# Reading the interface between a minibinder and a LamD-like capsid decoration protein

The target is a LamD-like capsid decoration protein from Zierdtviridae, or possibly one domain of it: MAGLTPTRTNNQNVRDHTWLASREGVENARSITLHYASLNAAGTHKLENWVRGGTPLGEITTAGATKGQLGLYDPTATDGRQKHAGFLLDSVQLSDPVTGQANTPITGALHQRGQVLVNRLPVAFDASDADVSPYFIYRTQ

The starting design is a helical minibinder of 64 residues: QSRAERAAERLRRLVAAGPETLAQIPVDQLMEMLSEAEEAMSEEDIKEFFRRAQEAEERRRAAQ

This is the structural model for those sequences.
Amino acid sequence: MAGLTPTRTNNQNVRDHTWLASREGVENARSITLHYASLNAAGTHKLENWVRGGTPLGEITTAGATKGQLGLYDPTATDGRQKHAGFLLDSVQLSDPVTGQANTPITGALHQRGQVLVNRLPVAFDASDADVSPYFIYRTQ
Amino acid sequence: QSRAERAAERLRRLVAAGPETLAQIPVDQLMEMLSEAEEAMSEEDIKEFFRRAQEAEERRRAAQ
Repeated sequence: MAGLTPTRTNNQNVRDHTWLASREGVENARSITLHYASLNAAGTHKLENWVRGGTPLGEITTAGATKGQLGLYDPTATDGRQKHAGFLLDSVQLSDPVTGQANTPITGALHQRGQVLVNRLPVAFDASDADVSPYFIYRTQ
Repeated sequence: QSRAERAAERLRRLVAAGPETLAQIPVDQLMEMLSEAEEAMSEEDIKEFFRRAQEAEERRRAAQ
């Protein structure tokens, strides 16, 4: 479940938006269900059992139980995640830190348009890729 | 003609003028213009705005 940790510091870190160049689109973020398996993969998008805000996401389009979920954007995927849909707005907890159980269904917010500071994203991101969302201005500064 | 329709007409003209013209306008101001205009813009107009705004950002970077 995204949200409150034992300290107020973790809630403030959940909303650390240093990768946003501005606040356009924040109020219009889409409520989404996250794809656990792809987001649980090792990578700089994770901090312990959390997915970091700014993680680029793609929507699963293949038929099955996970269709419509937003997973880790991966240009080599074939399940729909190869098409960049936007960025996870706020950090989200993927699993219980005590039991290790996945927090399915996992709810997050999809940032779908605005201005992004590419060098502050939690992963390397090639803004020149043809499948990257056209609804952003990708800035370095 | 509504406020949003006037804003959209202004923004479409500005977008059509090209990325050199857009590069003269701070990107935060361009995004504010989009916010004022968007309810009177089609999805195609919005995509064209972002396409040209991205070209303008590339022009700004190249000029540094």

The site centres on target strand residues Gln115 and Phe136 to Arg139, bordered by loop residues Glu24, Arg113 and Tyr135. The binder lays its third and fourth helices across this surface, where target Tyr135 and Ile137 offer nonpolar packing among polar and charged neighbours.

All structures and binding outcomes here are computed predictions, not measurements. Each step makes one or two replacements in the parent, meaning the best design so far.

## Step 1: Leu34Lys

Binder Leu34, on the third helix, rests against target Arg113. How does predicted binding shift, if at all, with Leu34Lys?

It shifts sharply downward, and the parent stays. The variant has no reliable placement on the target. A likely reason is that, in this parent, lysine gives up nonpolar packing and brings a positive charge near the arginine.

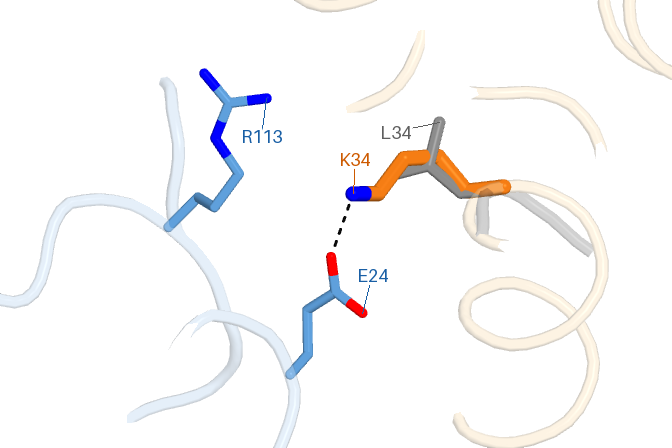
Leu34Lys, with the old side chain in gray, the new one in orange, and target Glu24 and Arg113 in blue. Each close-up shows one of several predicted models, with close polar atoms joined by dashes; only those that persist from model to model count as bonds in the text.

## Step 2: Leu34Lys and Phe50Leu

Binder Leu34 touches target Arg113, while Phe50, on the binder's fourth helix, lies against target Arg113, Tyr135, Phe136 and Ile137. True or false: the variant with Leu34Lys and Phe50Leu is predicted to bind less tightly than the parent?

True, and it is set aside. Its position on the target is uncertain. The loss is smaller than with Leu34Lys alone, but there are no dependable contacts to explain why.

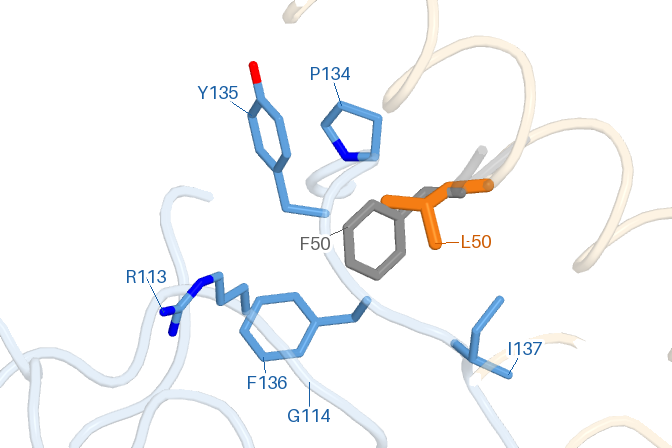
Phe50Leu among target Arg113, Tyr135, Phe136 and Ile137.

## Step 3: Arg13Glu and Leu34Lys

Binder Arg13, on the first helix, makes no lasting contact with the target, whereas Leu34 meets target Arg113. Does combining Arg13Glu with Leu34Lys affect binding?

It seems to: predicted binding weakens, and neither replacement is kept. No clear bound arrangement emerges. The drop is milder than with the lysine alone, perhaps through a change in overall charge.

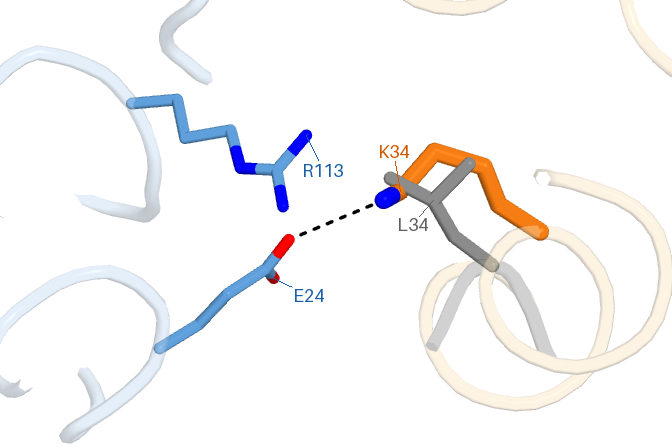
Leu34Lys beside target Glu24 and Arg113.

## Step 4: Leu34Tyr and Gln54Ala

Consider Leu34Tyr with Gln54Ala. Binder Leu34 leans on target Arg113, and binder Gln54, on the fourth helix, hydrogen-bonds to the backbone of target Tyr138. Does the pair raise, lower or preserve modelled binding?

It lowers it, so the parent stands. The variant cannot be placed with confidence. Alanine's side chain cannot form the hydrogen bond and tyrosine may crowd its neighbours, so either could be responsible.

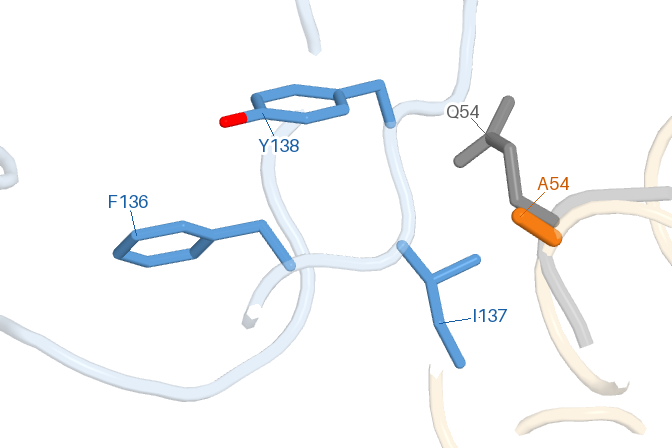
Gln54Ala next to target Phe136, Ile137 and Tyr138.

## Step 5: Asp28Tyr and Phe50Val

Binder Asp28, on the third helix, hydrogen-bonds to target Gln115, and binder Phe50 covers the patch around target Tyr135 and Ile137. Is there any binding penalty from Asp28Tyr with Phe50Val?

Yes, a large predicted one, and both are dropped. The binder finds no settled position. Valine may be too short to cover the patch and suits helices poorly, while tyrosine may be too bulky for the polar contact at position 28.

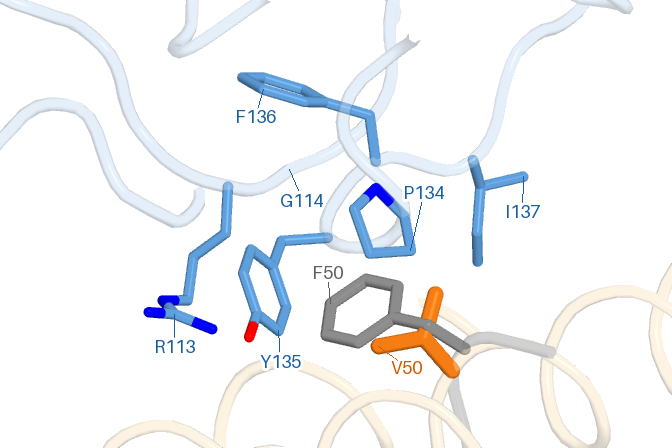
Phe50Val facing target Arg113, Tyr135, Phe136 and Ile137.

## Step 6: Met31Trp

Binder Met31, on the third helix, nestles against target Glu24, Gln115 and Ile137. Is Met31Trp expected to enhance or reduce affinity?

It is expected to reduce it, and methionine stays. The modelled complex is too uncertain to show new contacts. A broad, rigid ring probably fits poorly where a slender, flexible chain can adapt to its neighbours.

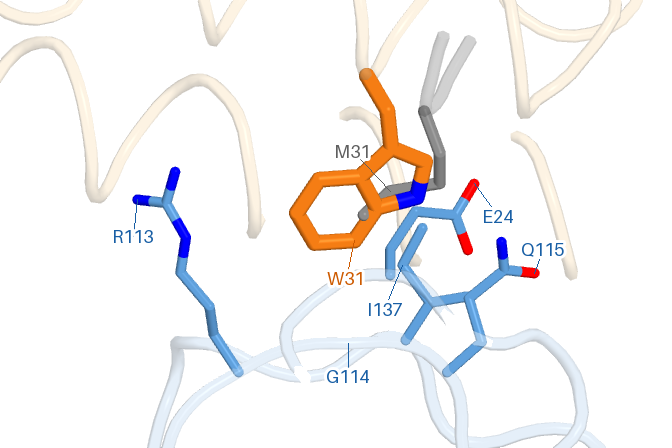
Met31Trp amid target Glu24, Gln115 and Ile137.

## Step 7: Asp28Tyr and Glu58Ala

Binder Asp28 hydrogen-bonds to target Gln115, while Glu58, on the binder's fourth helix, has no regular partner on the target. Which way, if any, does predicted binding move with Asp28Tyr and Glu58Ala?

It moves downward, leaving the parent in place. No trustworthy placement results. Suspicion falls on the tyrosine, since it displaces a contacting residue, but it is not tested alone.

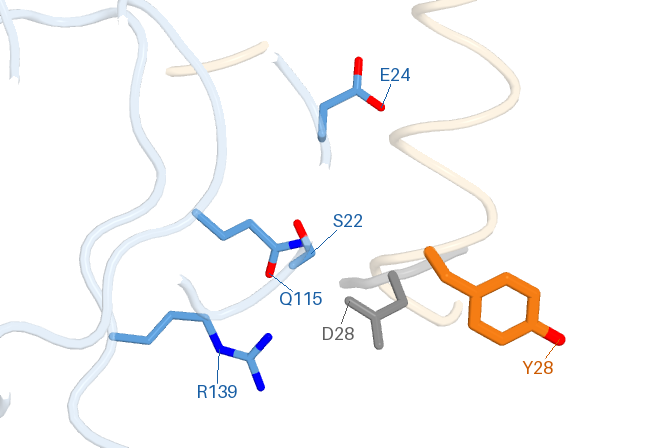
Asp28Tyr near target Ser22, Glu24, Gln115 and Arg139.

## Step 8: Glu57Asp and Arg61Lys

Toward the end of the binder's fourth helix, Glu57 lies along target Ile137 and Arg139, and Arg61 hydrogen-bonds to the backbone of target Tyr138. True or false: Glu57Asp with Arg61Lys gives looser predicted binding than the parent?

True, and by a wide margin, so neither is retained. The variant's position is unresolved. Both replacements keep their charge but shorten the side chain, which suggests that reach or shape matters here.

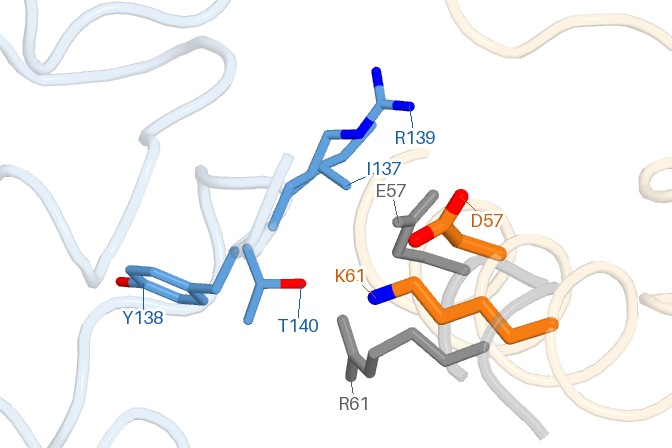
Glu57Asp and Arg61Lys alongside target Ile137 to Thr140.

## Step 9: Glu38Gln and Glu57Tyr

Binder Glu38, on the third helix, forms a salt bridge with target Arg113, and binder Glu57 contacts target Ile137 and Arg139. Do Glu38Gln and Glu57Tyr together affect binding?

They seem to: predicted binding improves, and this variant becomes the parent. Gln38 hydrogen-bonds to target Arg113, while Tyr57 lies against target Arg139 and hydrogen-bonds to the backbone of Thr140. Elsewhere, binder Asp28 gains a salt bridge to target Arg139, and binder Met31 and Ile46 reach target Gly114 and Arg113 respectively, though Arg61 loses its backbone bond. Tyrosine's combination of a flat ring and a polar tip plausibly helps, but the two effects cannot be separated.

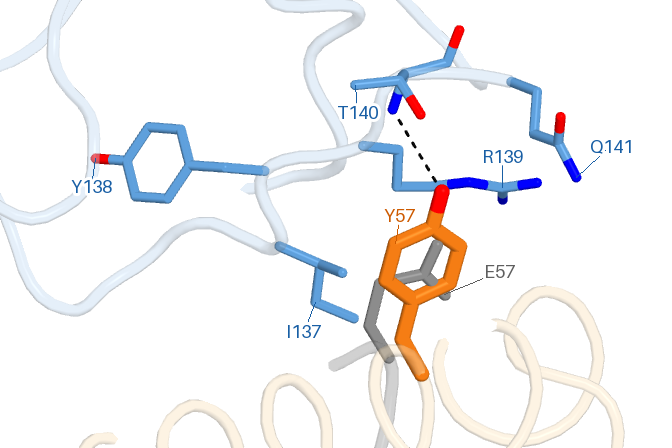
Glu57Tyr beside target Ile137 to Gln141.

## Step 10: Gln54Tyr

Consider Gln54Tyr, which removes the binder amide that bonds to the backbone of target Tyr138. Does it raise, lower or preserve computed binding?

It lowers it, and glutamine stays. The binder sits differently, with Tyr57's helix presenting Tyr54 to target Leu47, outside the original site. The ring probably cannot reproduce glutamine's fit against the strand.

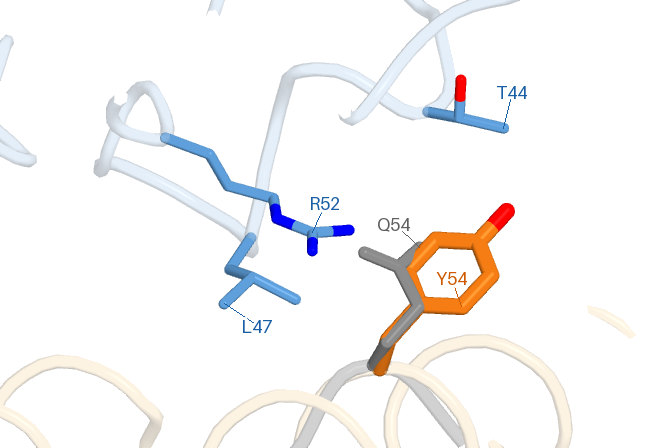
Gln54Tyr with target Thr44, Leu47 and Arg52, the parent binder overlaid on the new placement.

## Step 11: Asp28Asn and Arg61Glu

Binder Asp28 has a hydrogen bond to target Gln115 and a salt bridge to Arg139, and binder Arg61 now rests on target Gln141. Is there any binding penalty from Asp28Asn with Arg61Glu?

None; the prediction is a bonus, and both carry forward. Asn28 keeps the bond to target Gln115 without the salt bridge, and Glu61 holds no consistent contact. These contacts do not explain the gain, although removing a positive charge near target Arg139 might contribute.

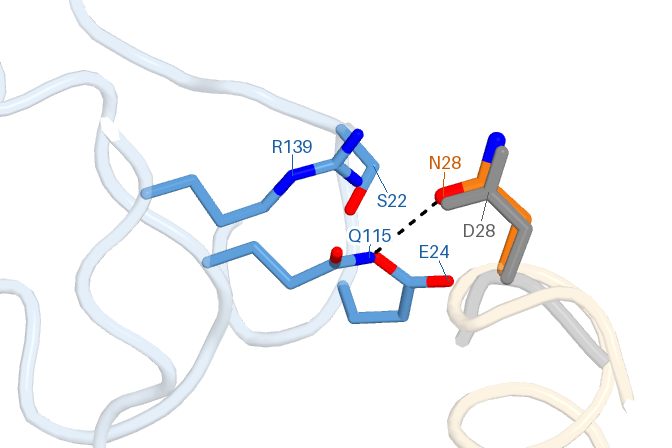
Asp28Asn near target Glu24, Gln115 and Arg139.

## Step 12: Glu32Tyr and Tyr57His

Binder Glu32, on the third helix, only grazes target Glu24. Binder Tyr57 lies on target Arg139 and bonds to the backbone of Thr140 and Gln141. Is Glu32Tyr with Tyr57His expected to enhance or reduce affinity?

It is expected to reduce it greatly, and the parent stays. Tyr32 finds no stable partner, and His57 touches target Ile137 and Arg139 without the backbone bonds. Histidine's shorter reach is a likely cause, though Tyr32 may share the blame.

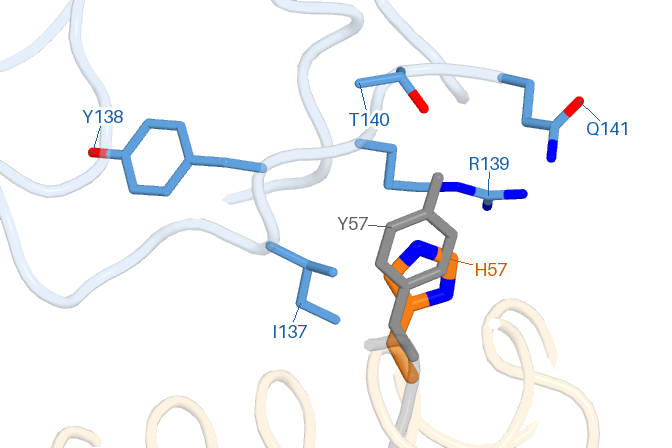
Tyr57His alongside target Ile137, Arg139, Thr140 and Gln141.

## Step 13: Glu32Arg and Ile46Glu

Binder Glu32 brushes target Glu24, and Ile46, on the binder's fourth helix, sits against target Arg113 and Tyr135. How does modelled binding shift, if at all, with Glu32Arg and Ile46Glu?

It shifts downward, and both are discarded. Neither new side chain engages the target steadily. The binder slips, and its Val27, Gln38 and Glu43 lose their contacts with target Ile137, Arg113 and Tyr135 respectively. Putting a charge in place of nonpolar Ile46 may remove a support for the wider interface.

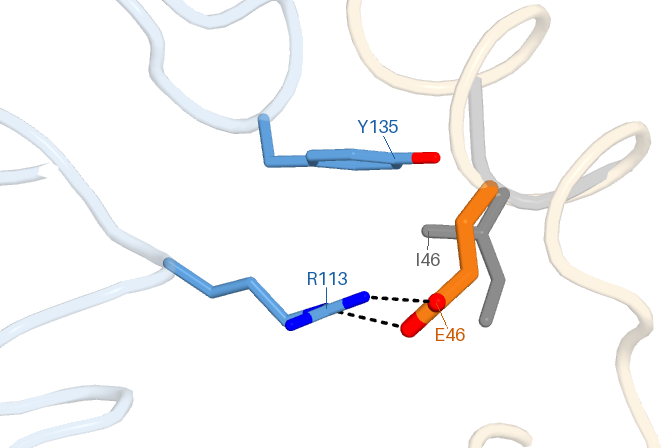
Ile46Glu next to target Arg113 and Tyr135.

## Step 14: Gln38Tyr and Lys47Tyr

Binder Gln38 hydrogen-bonds to target Arg113, and Lys47, on the binder's fourth helix, stretches over target Pro134 and Tyr135. True or false: the variant with Gln38Tyr and Lys47Tyr is predicted to bind less tightly than the parent?

True, so it goes no further. The binder docks another way, with Tyr38 packing against and hydrogen-bonding to target Arg15, and Tyr47 against target Thr18 and Arg120. One or both rings may fit the original arrangement poorly.

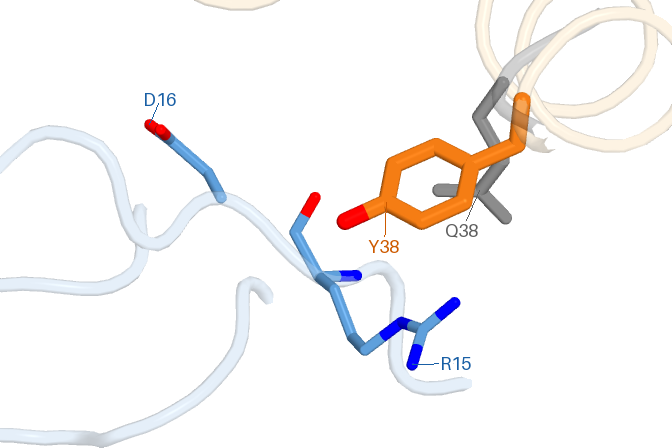
Gln38Tyr with target Arg15 and Asp16, the parent binder overlaid on the new placement.

## Step 15: Gln38Glu and Phe50Leu

Binder Gln38 bonds to target Arg113, and binder Phe50 contacts target Arg113, Tyr135, Phe136 and Ile137. Does Gln38Glu with Phe50Leu make a difference to binding?

It appears to: predicted binding strengthens, giving a new parent. Glu38 restores the salt bridge to target Arg113, and Leu50 covers target Tyr135 and Ile137. Binder Val27 and Asn28 gain contact with target Arg139, and Gln54 now also packs against target Tyr138. Meanwhile Val27 leaves target Gln115, and binder Met31 leaves target Glu24 and Gly114. The smaller leucine may let the helices settle along the strand, but the salt bridge could matter as much.

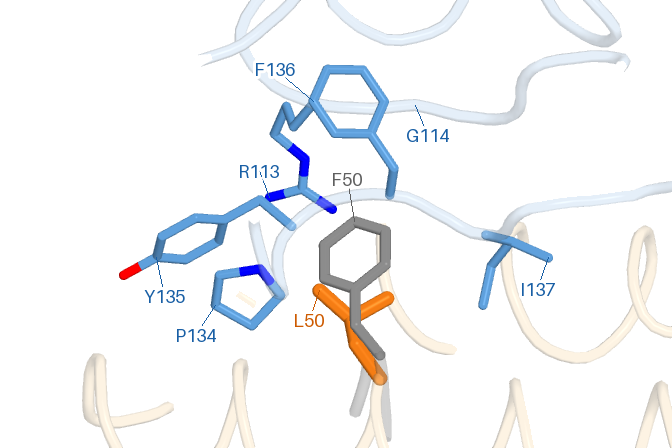
Phe50Leu facing target Arg113, Tyr135, Phe136 and Ile137.

## Step 16: Asn28Ile and Glu61Asp

Consider Asn28Ile with Glu61Asp. Binder Asn28 hydrogen-bonds to target Gln115 and Arg139, and binder Glu61 now touches and hydrogen-bonds to target Gln141. Does the pair raise, lower or preserve predicted binding?

It lowers it steeply, and the parent is kept. No convincing bound position appears. Isoleucine's side chain cannot hydrogen-bond, and aspartate may fall short of target Gln141, so either could account for the loss.

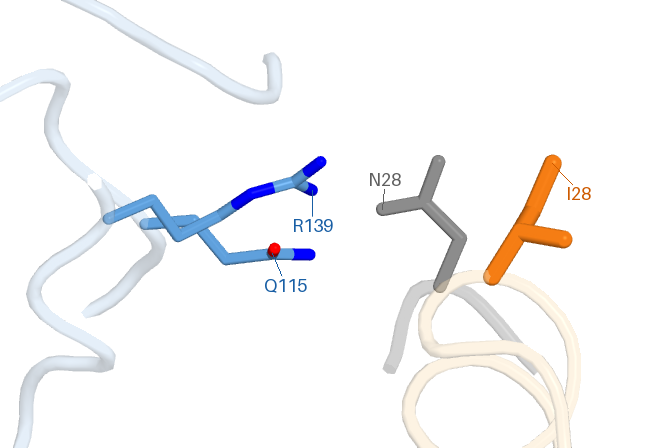
Asn28Ile with target Gln115 and Arg139, the variant overlaid on the parent's placement.

## Step 17: Leu34Lys

In this parent, binder Leu34 makes only glancing contact with target Arg113. Is there any binding penalty from Leu34Lys?

None; it brings a predicted gain and is kept. Lys34 forms a salt bridge with target Glu24. The same replacement does badly in step 1, so its value depends on the rest of the binder. Plausibly the intervening changes leave little leucine packing to lose and put the glutamate within lysine's reach.

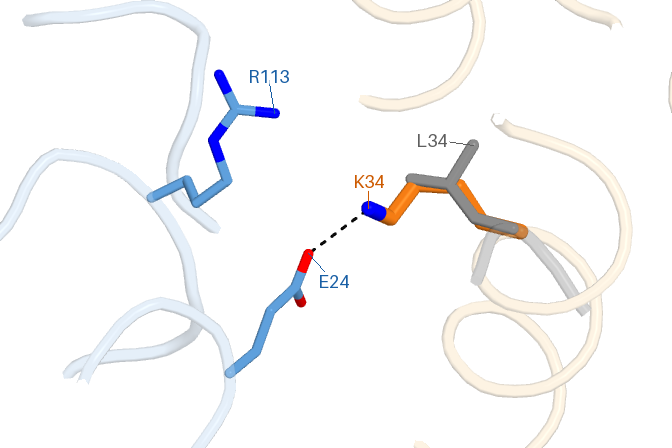
Leu34Lys with target Glu24 and Arg113.

## Step 18: Gln54Trp

Binder Gln54 presses against target Tyr138 and hydrogen-bonds to its backbone. Is Gln54Trp expected to enhance or reduce affinity?

It is expected to reduce it severely, so glutamine remains. The binder adopts a different placement, with Trp54 hydrogen-bonding to target Asp16 and lying against target Asp16, Leu47 and Arg52. As with tyrosine, a large ring seems unable to stand in for the amide at the strand.

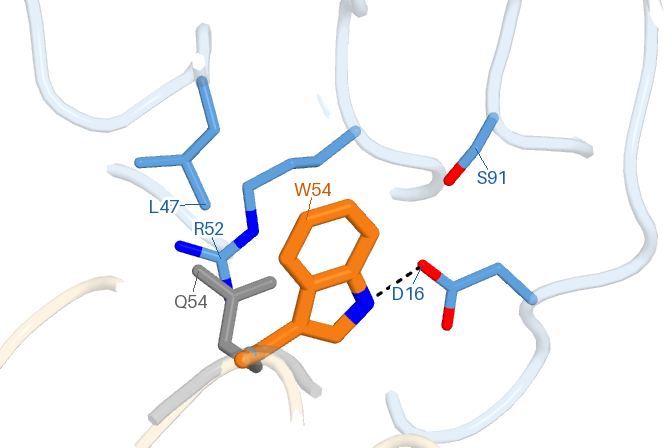
Gln54Trp with target Asp16, Leu47 and Arg52, the parent binder overlaid on the new placement.

## The resulting design

The best design overall comes from step 17: QSRAERAAERLRRLVAAGPETLAQIPVNQLMEMKSEAEEAMSEEDIKEFLRRAQEAYERREAAQ

It carries Asp28Asn, Leu34Lys, Phe50Leu, Glu57Tyr and Arg61Glu, with position 38 back at glutamate. Its predicted binding is far better than the starting design's, and its interface is modelled with confidence.

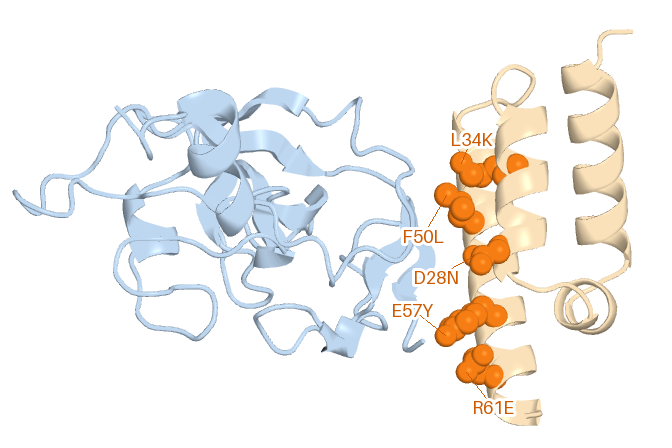
The whole final complex, with the target in pale blue, the binder in pale orange, and side chains that differ from the start as orange spheres.

## What this target wants from a binder

The predictions favor moderately sized nonpolar side chains at the centre: binder Val27, Met31 and Leu50 over target Ile137, with Leu50 also on Tyr135. Binder Glu43 and Lys47 flank that tyrosine, and position 46 appears better left nonpolar.

Around this centre, they favor polar groups with suitable reach. Binder Gln54 bonds to the backbone of target Tyr138, Tyr57 lies on target Arg139 and bonds to Thr140 and Gln141, Asn28 meets target Arg139, and Glu61 meets target Gln141. Binder Lys34 pairs with target Glu24, but helps only in the later parent. Position 38 accepts glutamate or glutamine, although the final Glu38 sits close to the like charge of target Glu24.

The predictions disfavor large rings at binder positions 31 and 54. On the weaker evidence of paired replacements, they also disfavor tyrosine or isoleucine at 28, tyrosines at 38 and 47, glutamate at 46, valine at 50, alanine at 54, and short side chains such as aspartate at 57 and 61.